A nanobody against the arginine decarboxylase AaxB

The starting design is a 125-residue nanobody whose CDR loops sit across a helix and a neighbouring strand of AaxB, a pyruvoyl-dependent arginine decarboxylase from Chloroflexota. However plausible they look, the structures and binding effects here are all computed, not measured.

The target sequence, possibly a single domain: MFQPKYACLVTGASEGETELNAFDNALLEAGIGDINLIKASSIMPPEVEVVQELGTLGKGAFLPVVYTAVSSKQRGDILVAAIGYGRSDDGFGVIMEASDVNRQEEEVRKEVEEKIKFAFARRGIALEEIRVLSKTHKVQECGCVIAACVFY

The starting nanobody: QVQLVESGGGSVQAGGSLRLSCAASGSTSILYLMGWFRQAPGKEREGVAALDTLFGNTYYANSVKGRFTVSLDNAKNTVYLQMNSLKPEDTALYYCAAADIFFRKGALSEKYNYWGQGTQVTVSA

Co-folded model of the target and the binder:
Amino acid sequence: MFQPKYACLVTGASEGETELNAFDNALLEAGIGDINLIKASSIMPPEVEVVQELGTLGKGAFLPVVYTAVSSKQRGDILVAAIGYGRSDDGFGVIMEASDVNRQEEEVRKEVEEKIKFAFARRGIALEEIRVLSKTHKVQECGCVIAACVFY
Amino acid sequence: QVQLVESGGGSVQAGGSLRLSCAASGSTSILYLMGWFRQAPGKEREGVAALDTLFGNTYYANSVKGRFTVSLDNAKNTVYLQMNSLKPEDTALYYCAAADIFFRKGALSEKYNYWGQGTQVTVSA
Repeated sequence: MFQPKYACLVTGASEGETELNAFDNALLEAGIGDINLIKASSIMPPEVEVVQELGTLGKGAFLPVVYTAVSSKQRGDILVAAIGYGRSDDGFGVIMEASDVNRQEEEVRKEVEEKIKFAFARRGIALEEIRVLSKTHKVQECGCVIAACVFY
Repeated sequence: QVQLVESGGGSVQAGGSLRLSCAASGSTSILYLMGWFRQAPGKEREGVAALDTLFGNTYYANSVKGRFTVSLDNAKNTVYLQMNSLKPEDTALYYCAAADIFFRKGALSEKYNYWGQGTQVTVSA
């Protein structure tokens, strides 16, 4: 059973020839473009160390990732993605995300904060630690933004 | 990408009052904690008061409870420290600090990642 040692919040944004290429390029900017993403739901394991800088990832590795992405082909669209975690005293917690088009970055960050608060309230646990990371991108021709928490 | 600039320091007689200001600029929307620390000559820097932007709670060192009040003006991105009933023991260099991570336990610890240059407060007997 995979038990990750680390989690890292990352963001990326880019343009591409197609929406899938823009997504691939956004993953490369975020530092996770050369791994296979296994989508994880929303849980922060208690023993995981959250690091500020992404470590070295093996090309082609299969790693769990909580993420959100949004893309657009409309010139001038402002893409926003945000991801955050909340932890209790023992390190257990949740990872929540939000993304949108033409919304204020602050509003999208607040949505992530609210999702975290709701998750802690529902579980009846105290919120001890929170951090949110976000990224915006103005679309030129075909753009994508991603926000992610990668486990490794 | 956050800059903090303190002002309002000075000299005052014991029993007097001063108000410190800390203007924050740059990416201030990412900040979850803003607070005040102080360092007296020959002593370790200590947390004085802090305020979080997530729940709106305030935090105070026992030595200043009832005398000092921390507050935030969101429109100006400015945090204040109102210091009343000042004592000579409050003489120190006062620093504004901010963090882009929230810690409930440890809001007065030195886990802050943005720091101002400090403003001197001197309280004479």

Numbering runs sequentially along each chain, with no antibody scheme. On the target helix, Arg109 meets Ile30 of CDR1, Glu113 hydrogen-bonds to Tyr32, and Lys117 lies against Leu54 and Phe55 of CDR2. CDR3 follows the strand, where Phe102 and Arg104 pair their backbones with those of target Ile130 and Glu128. Each variant is made from the current lead, the best design so far.

Variant 1. L54I changes a CDR2 leucine touching target Glu113, Lys117 and Ile130, and F102W enlarges the ring lying along Glu128, Glu129 and Ile130. Predicted binding improves over the start, making this the current lead. Trp102 also reaches target Leu127, while Ile54 stops leaning on Lys117 but keeps its backbone hydrogen bond there. Binder Tyr32 gains a hydrogen bond to Arg109, and binder Lys105 loses its salt bridge to Asp89. The broader indole may cover the strand better, though either mutation could be responsible.

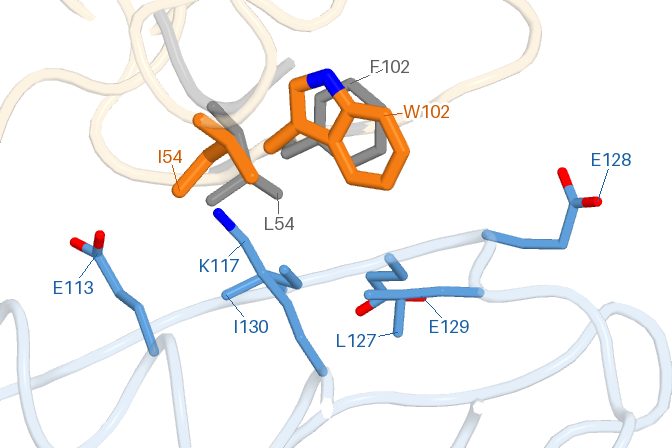
F102W and L54I beside target Glu113, Lys117 and Leu127 to Ile130, with old side chains gray, new ones orange and target residues blue. Only one of the repeated predictions is pictured each time, with dashes for its possible hydrogen bonds; some don't hold up in repeat predictions, and the text doesn't count them.

Variant 2. Y32Q replaces the tyrosine bonded to target Arg109 and Glu113, and W102V replaces the indole spanning Leu127 to Ile130. So mutated, the nanobody is predicted to bind far less strongly. Gln32 only grazes the target, and Val102 holds on to Ile130 alone. Its backbone hydrogen bond survives, which suggests that backbone pairing needs the support of large side chains.

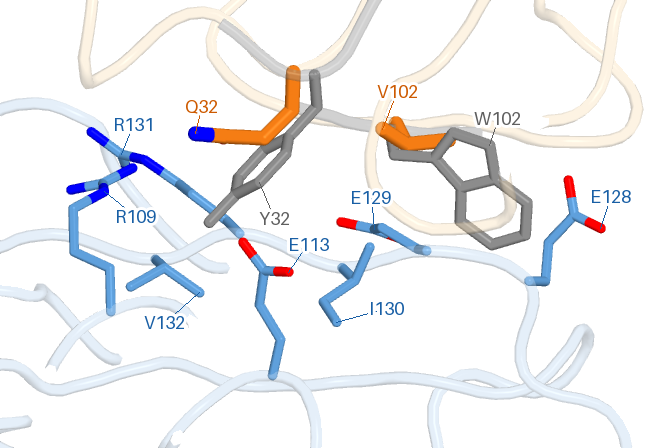
W102V and Y32Q with target Arg109, Glu113 and Glu128 to Val132.

Variant 3. In CDR3, F103W alters a ring resting on target Glu129, and A107L a residue with no lasting target contact. The pair is expected to improve binding and is carried forward. Trp103 lies against target Glu128 and hydrogen-bonds to it, binder Phe55 reaches Ile130, and binder Lys111 forms a salt bridge with Glu129. An indole NH plausibly suits this acidic stretch, although Leu107, still off the interface, could help indirectly.

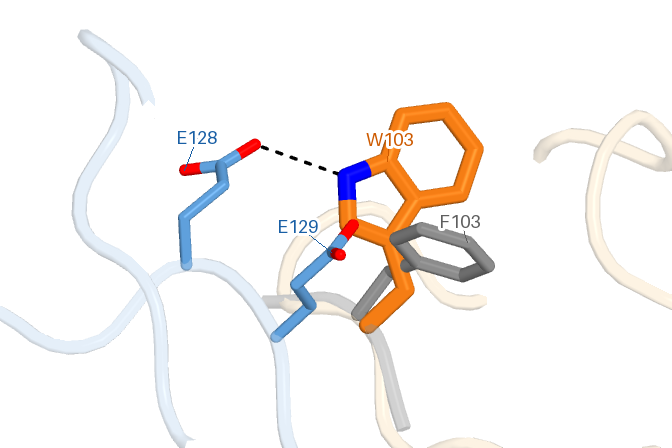
F103W with target Glu128 and Glu129.

Variant 4. S29K replaces a CDR1 serine that brushes target Arg109, and I54L restores leucine where isoleucine touches Glu113 and Ile130. The prediction is weaker binding than the current lead. Lys29 finds no stable partner, and Leu54 rests against target Lys117 without the backbone hydrogen bond. Binder Tyr32 loses its bond to Arg109 and binder Phe55 leaves Ile130, so small shifts across both loops may explain the cost.

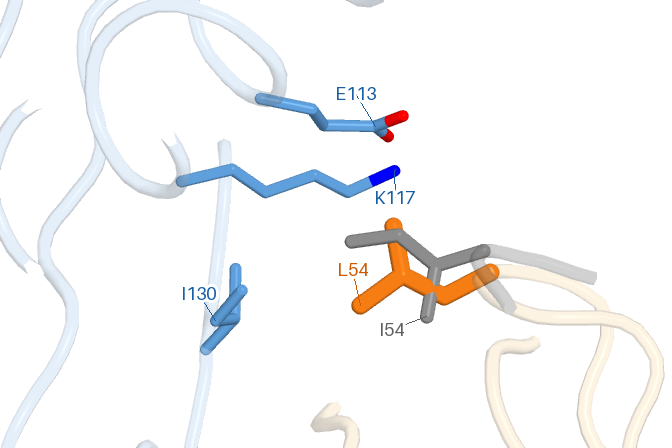
I54L with target Glu113, Lys117 and Ile130.

Variant 5. F55L removes the CDR2 ring touching target Lys117 and Ile130, while W102F shrinks the one covering Leu127 to Ile130. With these mutations, the nanobody is modelled to bind less strongly. Phe102 keeps the same neighbours, but Leu55 has no steady hold, and binder Lys111 loses its salt bridge. Leucine probably lacks the reach to span helix and strand.

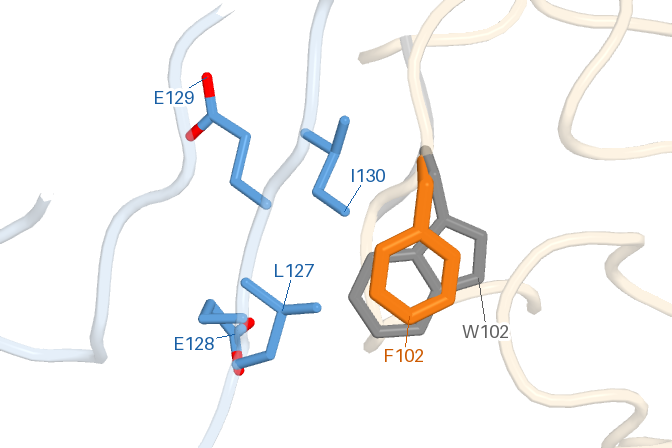
W102F with target Leu127 to Ile130.

Variant 6. W102Y and W103Y exchange two CDR3 indoles, the first spread along the target strand and the second bonded to its Glu128. Together they are expected to weaken binding. Tyr102 gives up target Leu127 and Glu128, and Tyr103 moves to Glu129 without a hydrogen bond. The binder's Lys111 salt bridge goes, and its Phe55 slips from Ile130 to Leu127. Tyrosine can also donate a hydrogen bond, so ring size and donor placement likely matter.

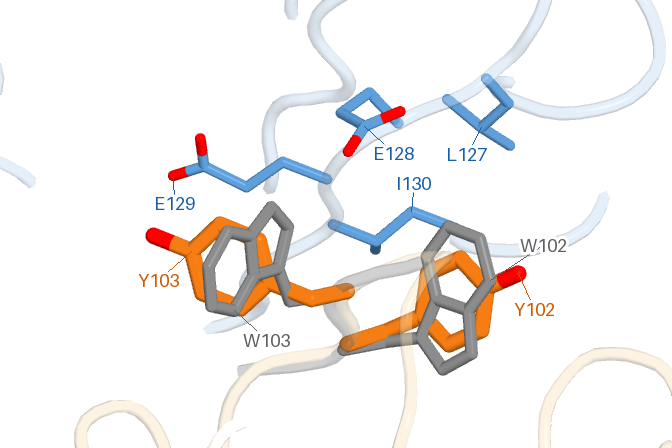
W102Y and W103Y with target Leu127 to Ile130.

Variant 7. Y32S trims the tyrosine that engages target Arg109, Glu113 and Val132, and D100M replaces a CDR3 aspartate salt-bridged to Arg131. Computed binding falls below that of the current lead. Ser32 makes no persistent contact, Met100 merely skims target Gln52 and Ile130, and binder Ile54 comes off Ile130. Both mutations remove polar interactions, and either could account for the drop.

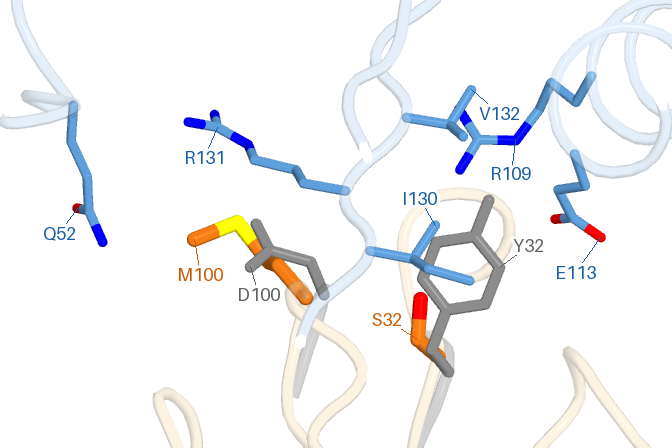
Y32S and D100M with target Gln52, Arg109, Glu113 and Ile130 to Val132.

Variant 8. I30S changes the CDR1 isoleucine lying against target Arg109, and W102F again changes the indole over Leu127 to Ile130. This nanobody is predicted to bind much less strongly. Ser30 hardly reaches Arg109, Phe102 misses Leu127, and binder Phe55 loses Ile130. The fall is steeper than in variant 5, which shares W102F, hinting that a hydrophobic side chain against the arginine is valuable.

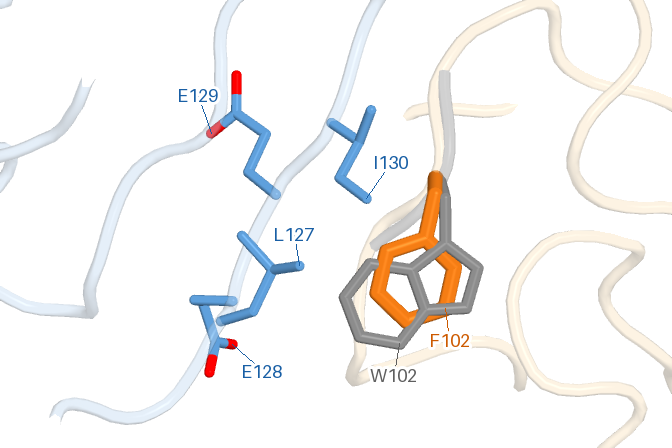
W102F against the target stretch from Leu127 to Ile130.

Variant 9. I54L revisits the isoleucine on target Glu113 and Ile130, and W103R replaces the indole bonded to Glu128. The combination is expected to weaken binding. Arg103 forms a salt bridge with target Glu129, but binder Lys111 loses its own, so the new charge may only substitute for an existing one. Leu54 adds contact with Lys117, yet, as in variant 4, binder Tyr32 loses its Arg109 bond and binder Phe55 leaves Ile130.

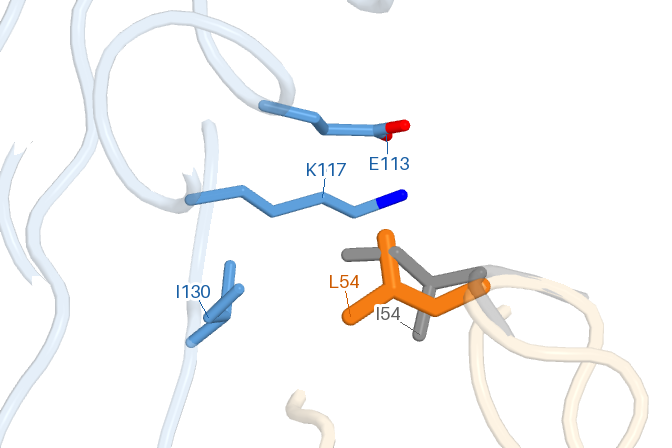
I54L among target Glu113, Lys117 and Ile130.

Variant 10. Y32W enlarges the tyrosine bonded to target Arg109 and Glu113, and R104K swaps the arginine salt-bridged to Glu128. Predicted binding is far weaker than the current lead's. Lys104 preserves the arginine's interactions, whereas Trp32 settles on target Ile130 and Val132, abandoning the helix. Binder Ile54 and Trp103 also lose their hydrogen bonds. The bulky ring at 32 looks the likelier cause.

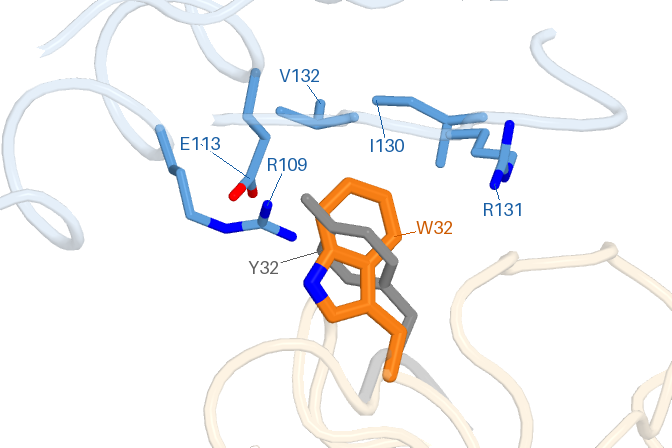
Y32W with target Arg109, Glu113 and Ile130 to Val132.

Variant 11. I101Y replaces the CDR3 isoleucine resting on target Glu129 and Arg131, and W102S the adjacent indole along the strand. With both in place, the nanobody is predicted to bind far less strongly. No reliable pose emerges, so there are no new contacts to explain the result.

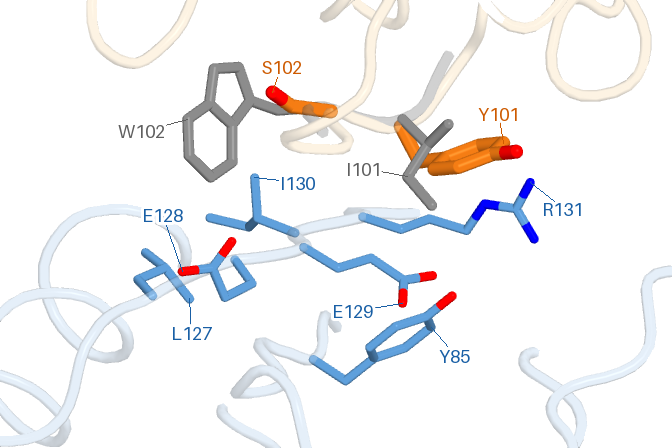
W102S and I101Y with target Tyr85 and Leu127 to Arg131.

Variant 12. Y32K puts a charge where tyrosine links target Arg109 and Glu113, and R104K again replaces the arginine paired with Glu128. These mutations are expected to weaken binding greatly. Lys32 makes a salt bridge to Glu113 but sits near the positive Arg109, and repulsion may offset the gain. Lys104 keeps its backbone pairing, this time without the salt bridge.

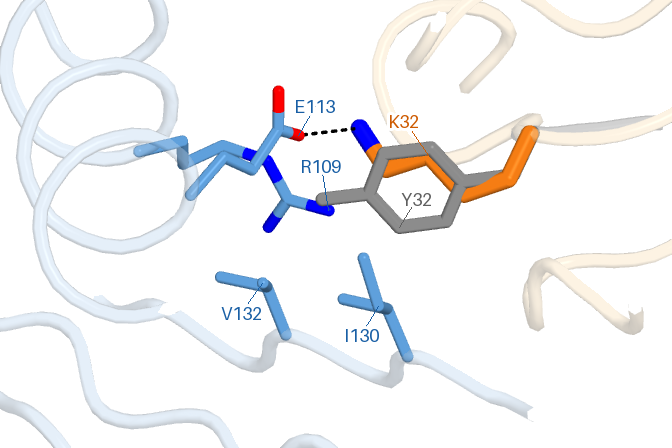
Y32K with target Arg109, Glu113, Ile130 and Val132.

Variant 13. S29Y changes the serine just brushing target Arg109, and G106A a CDR3 glycine with no regular target contact. Predicted binding improves, and this becomes the current lead. Tyr29 lies across target Glu105, Glu106 and Arg109 and hydrogen-bonds to Glu105. The longer footprint on the helix is the likely reason, though Ala106, still without a partner, might stiffen its loop.

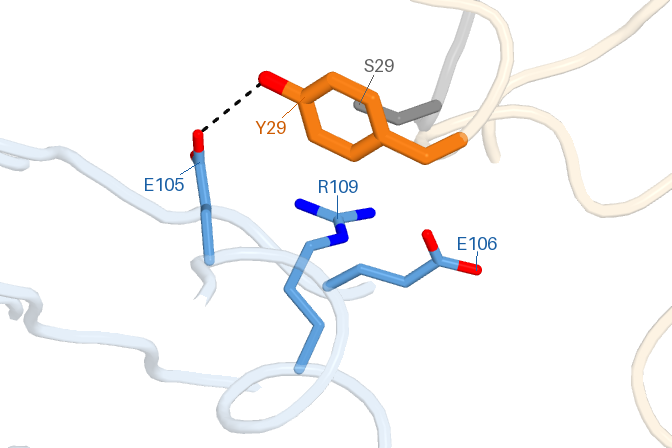
S29Y with target Glu105, Glu106 and Arg109.

Variant 14. Y32N shortens the tyrosine on target Arg109, Glu113 and Val132, and F55Y adds a hydroxyl to the ring now touching Lys117, Leu127 and Ile130. Changed this way, the nanobody is modelled to bind less strongly. Asn32 only glances off target Lys110 and Glu113, and Tyr55 retains just Lys117. Asparagine is probably too short, and the hydroxyl may sit poorly near the target's nonpolar side chains.

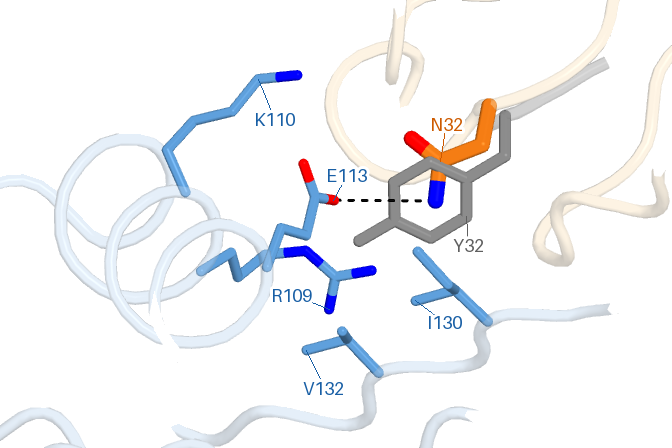
Y32N with target Arg109, Lys110, Glu113, Ile130 and Val132.

Variant 15. Y29I and Y32F alter two CDR1 tyrosines, one bonded to target Glu105 and the other to Arg109 and Glu113. They are expected to weaken binding. Ile29 has no settled contact and Phe32 keeps only target Val132, though binder Asp100 gains a backbone hydrogen bond to Arg131. Hydrophobic bulk without the hydroxyls seems insufficient on this charged helix.

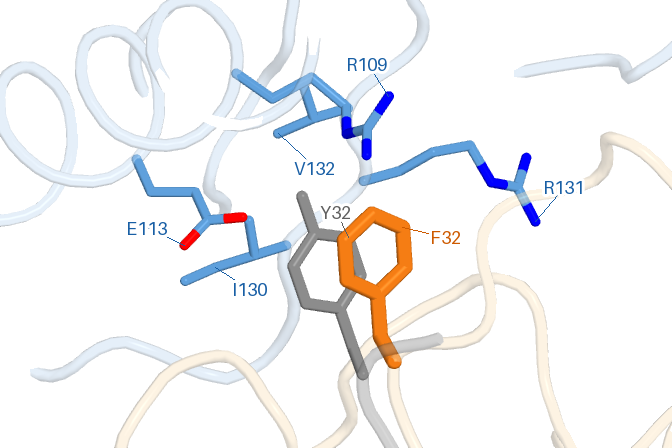
Y32F with target Arg109, Glu113 and Ile130 to Val132.

Variant 16. D100H and K105G change CDR3 residues that, in the current lead, only lightly touch target Arg131 and Glu128, respectively. Computed binding is far weaker, and the nanobody cannot be placed with confidence. Such light contacts do not explain the loss; these residues may help shape the loop.

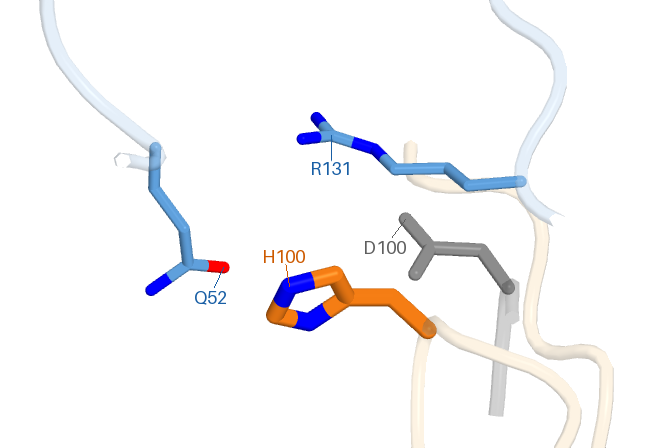
D100H with target Gln52 and Arg131.

The best design overall is variant 13, carrying S29Y, L54I, F102W, F103W, G106A and A107L. It is predicted to bind far better than the start, with a confidently modelled interface.

Its sequence: QVQLVESGGGSVQAGGSLRLSCAASGSTYILYLMGWFRQAPGKEREGVAALDTIFGNTYYANSVKGRFTVSLDNAKNTVYLQMNSLKPEDTALYYCAAADIWWRKALLSEKYNYWGQGTQVTVSA

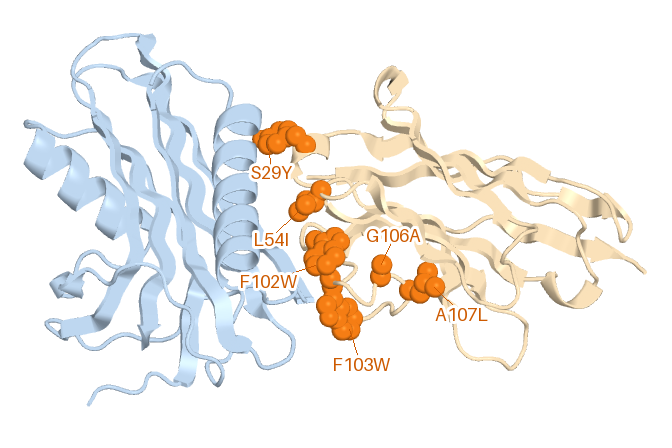
The final complex, with the target pale blue, the binder pale orange and side chains that differ from the start as orange spheres.

Because the mutations come in pairs, preferences at single positions remain inferences. On the target's charged helix, the predictions favor rings that also hydrogen-bond: binder Tyr29 toward Glu105, and binder Tyr32 between Arg109 and Glu113, with the hydrophobic Ile30 alongside. Between helix and strand they favor Ile54 and Phe55 in CDR2, covering target Lys117 and Ile130.

Along the strand, they favor a CDR3 that pairs its backbone through positions 102 and 104, lays Ile101 and the broad Trp102 over the surface, and meets target Glu128 and Glu129 with Trp103, Arg104 and Lys111. They disfavor variants that replace binder Tyr32, shrink the side chains at 30, 55 or 102, give up Trp103, or change Asp100, however modest its direct contact appears.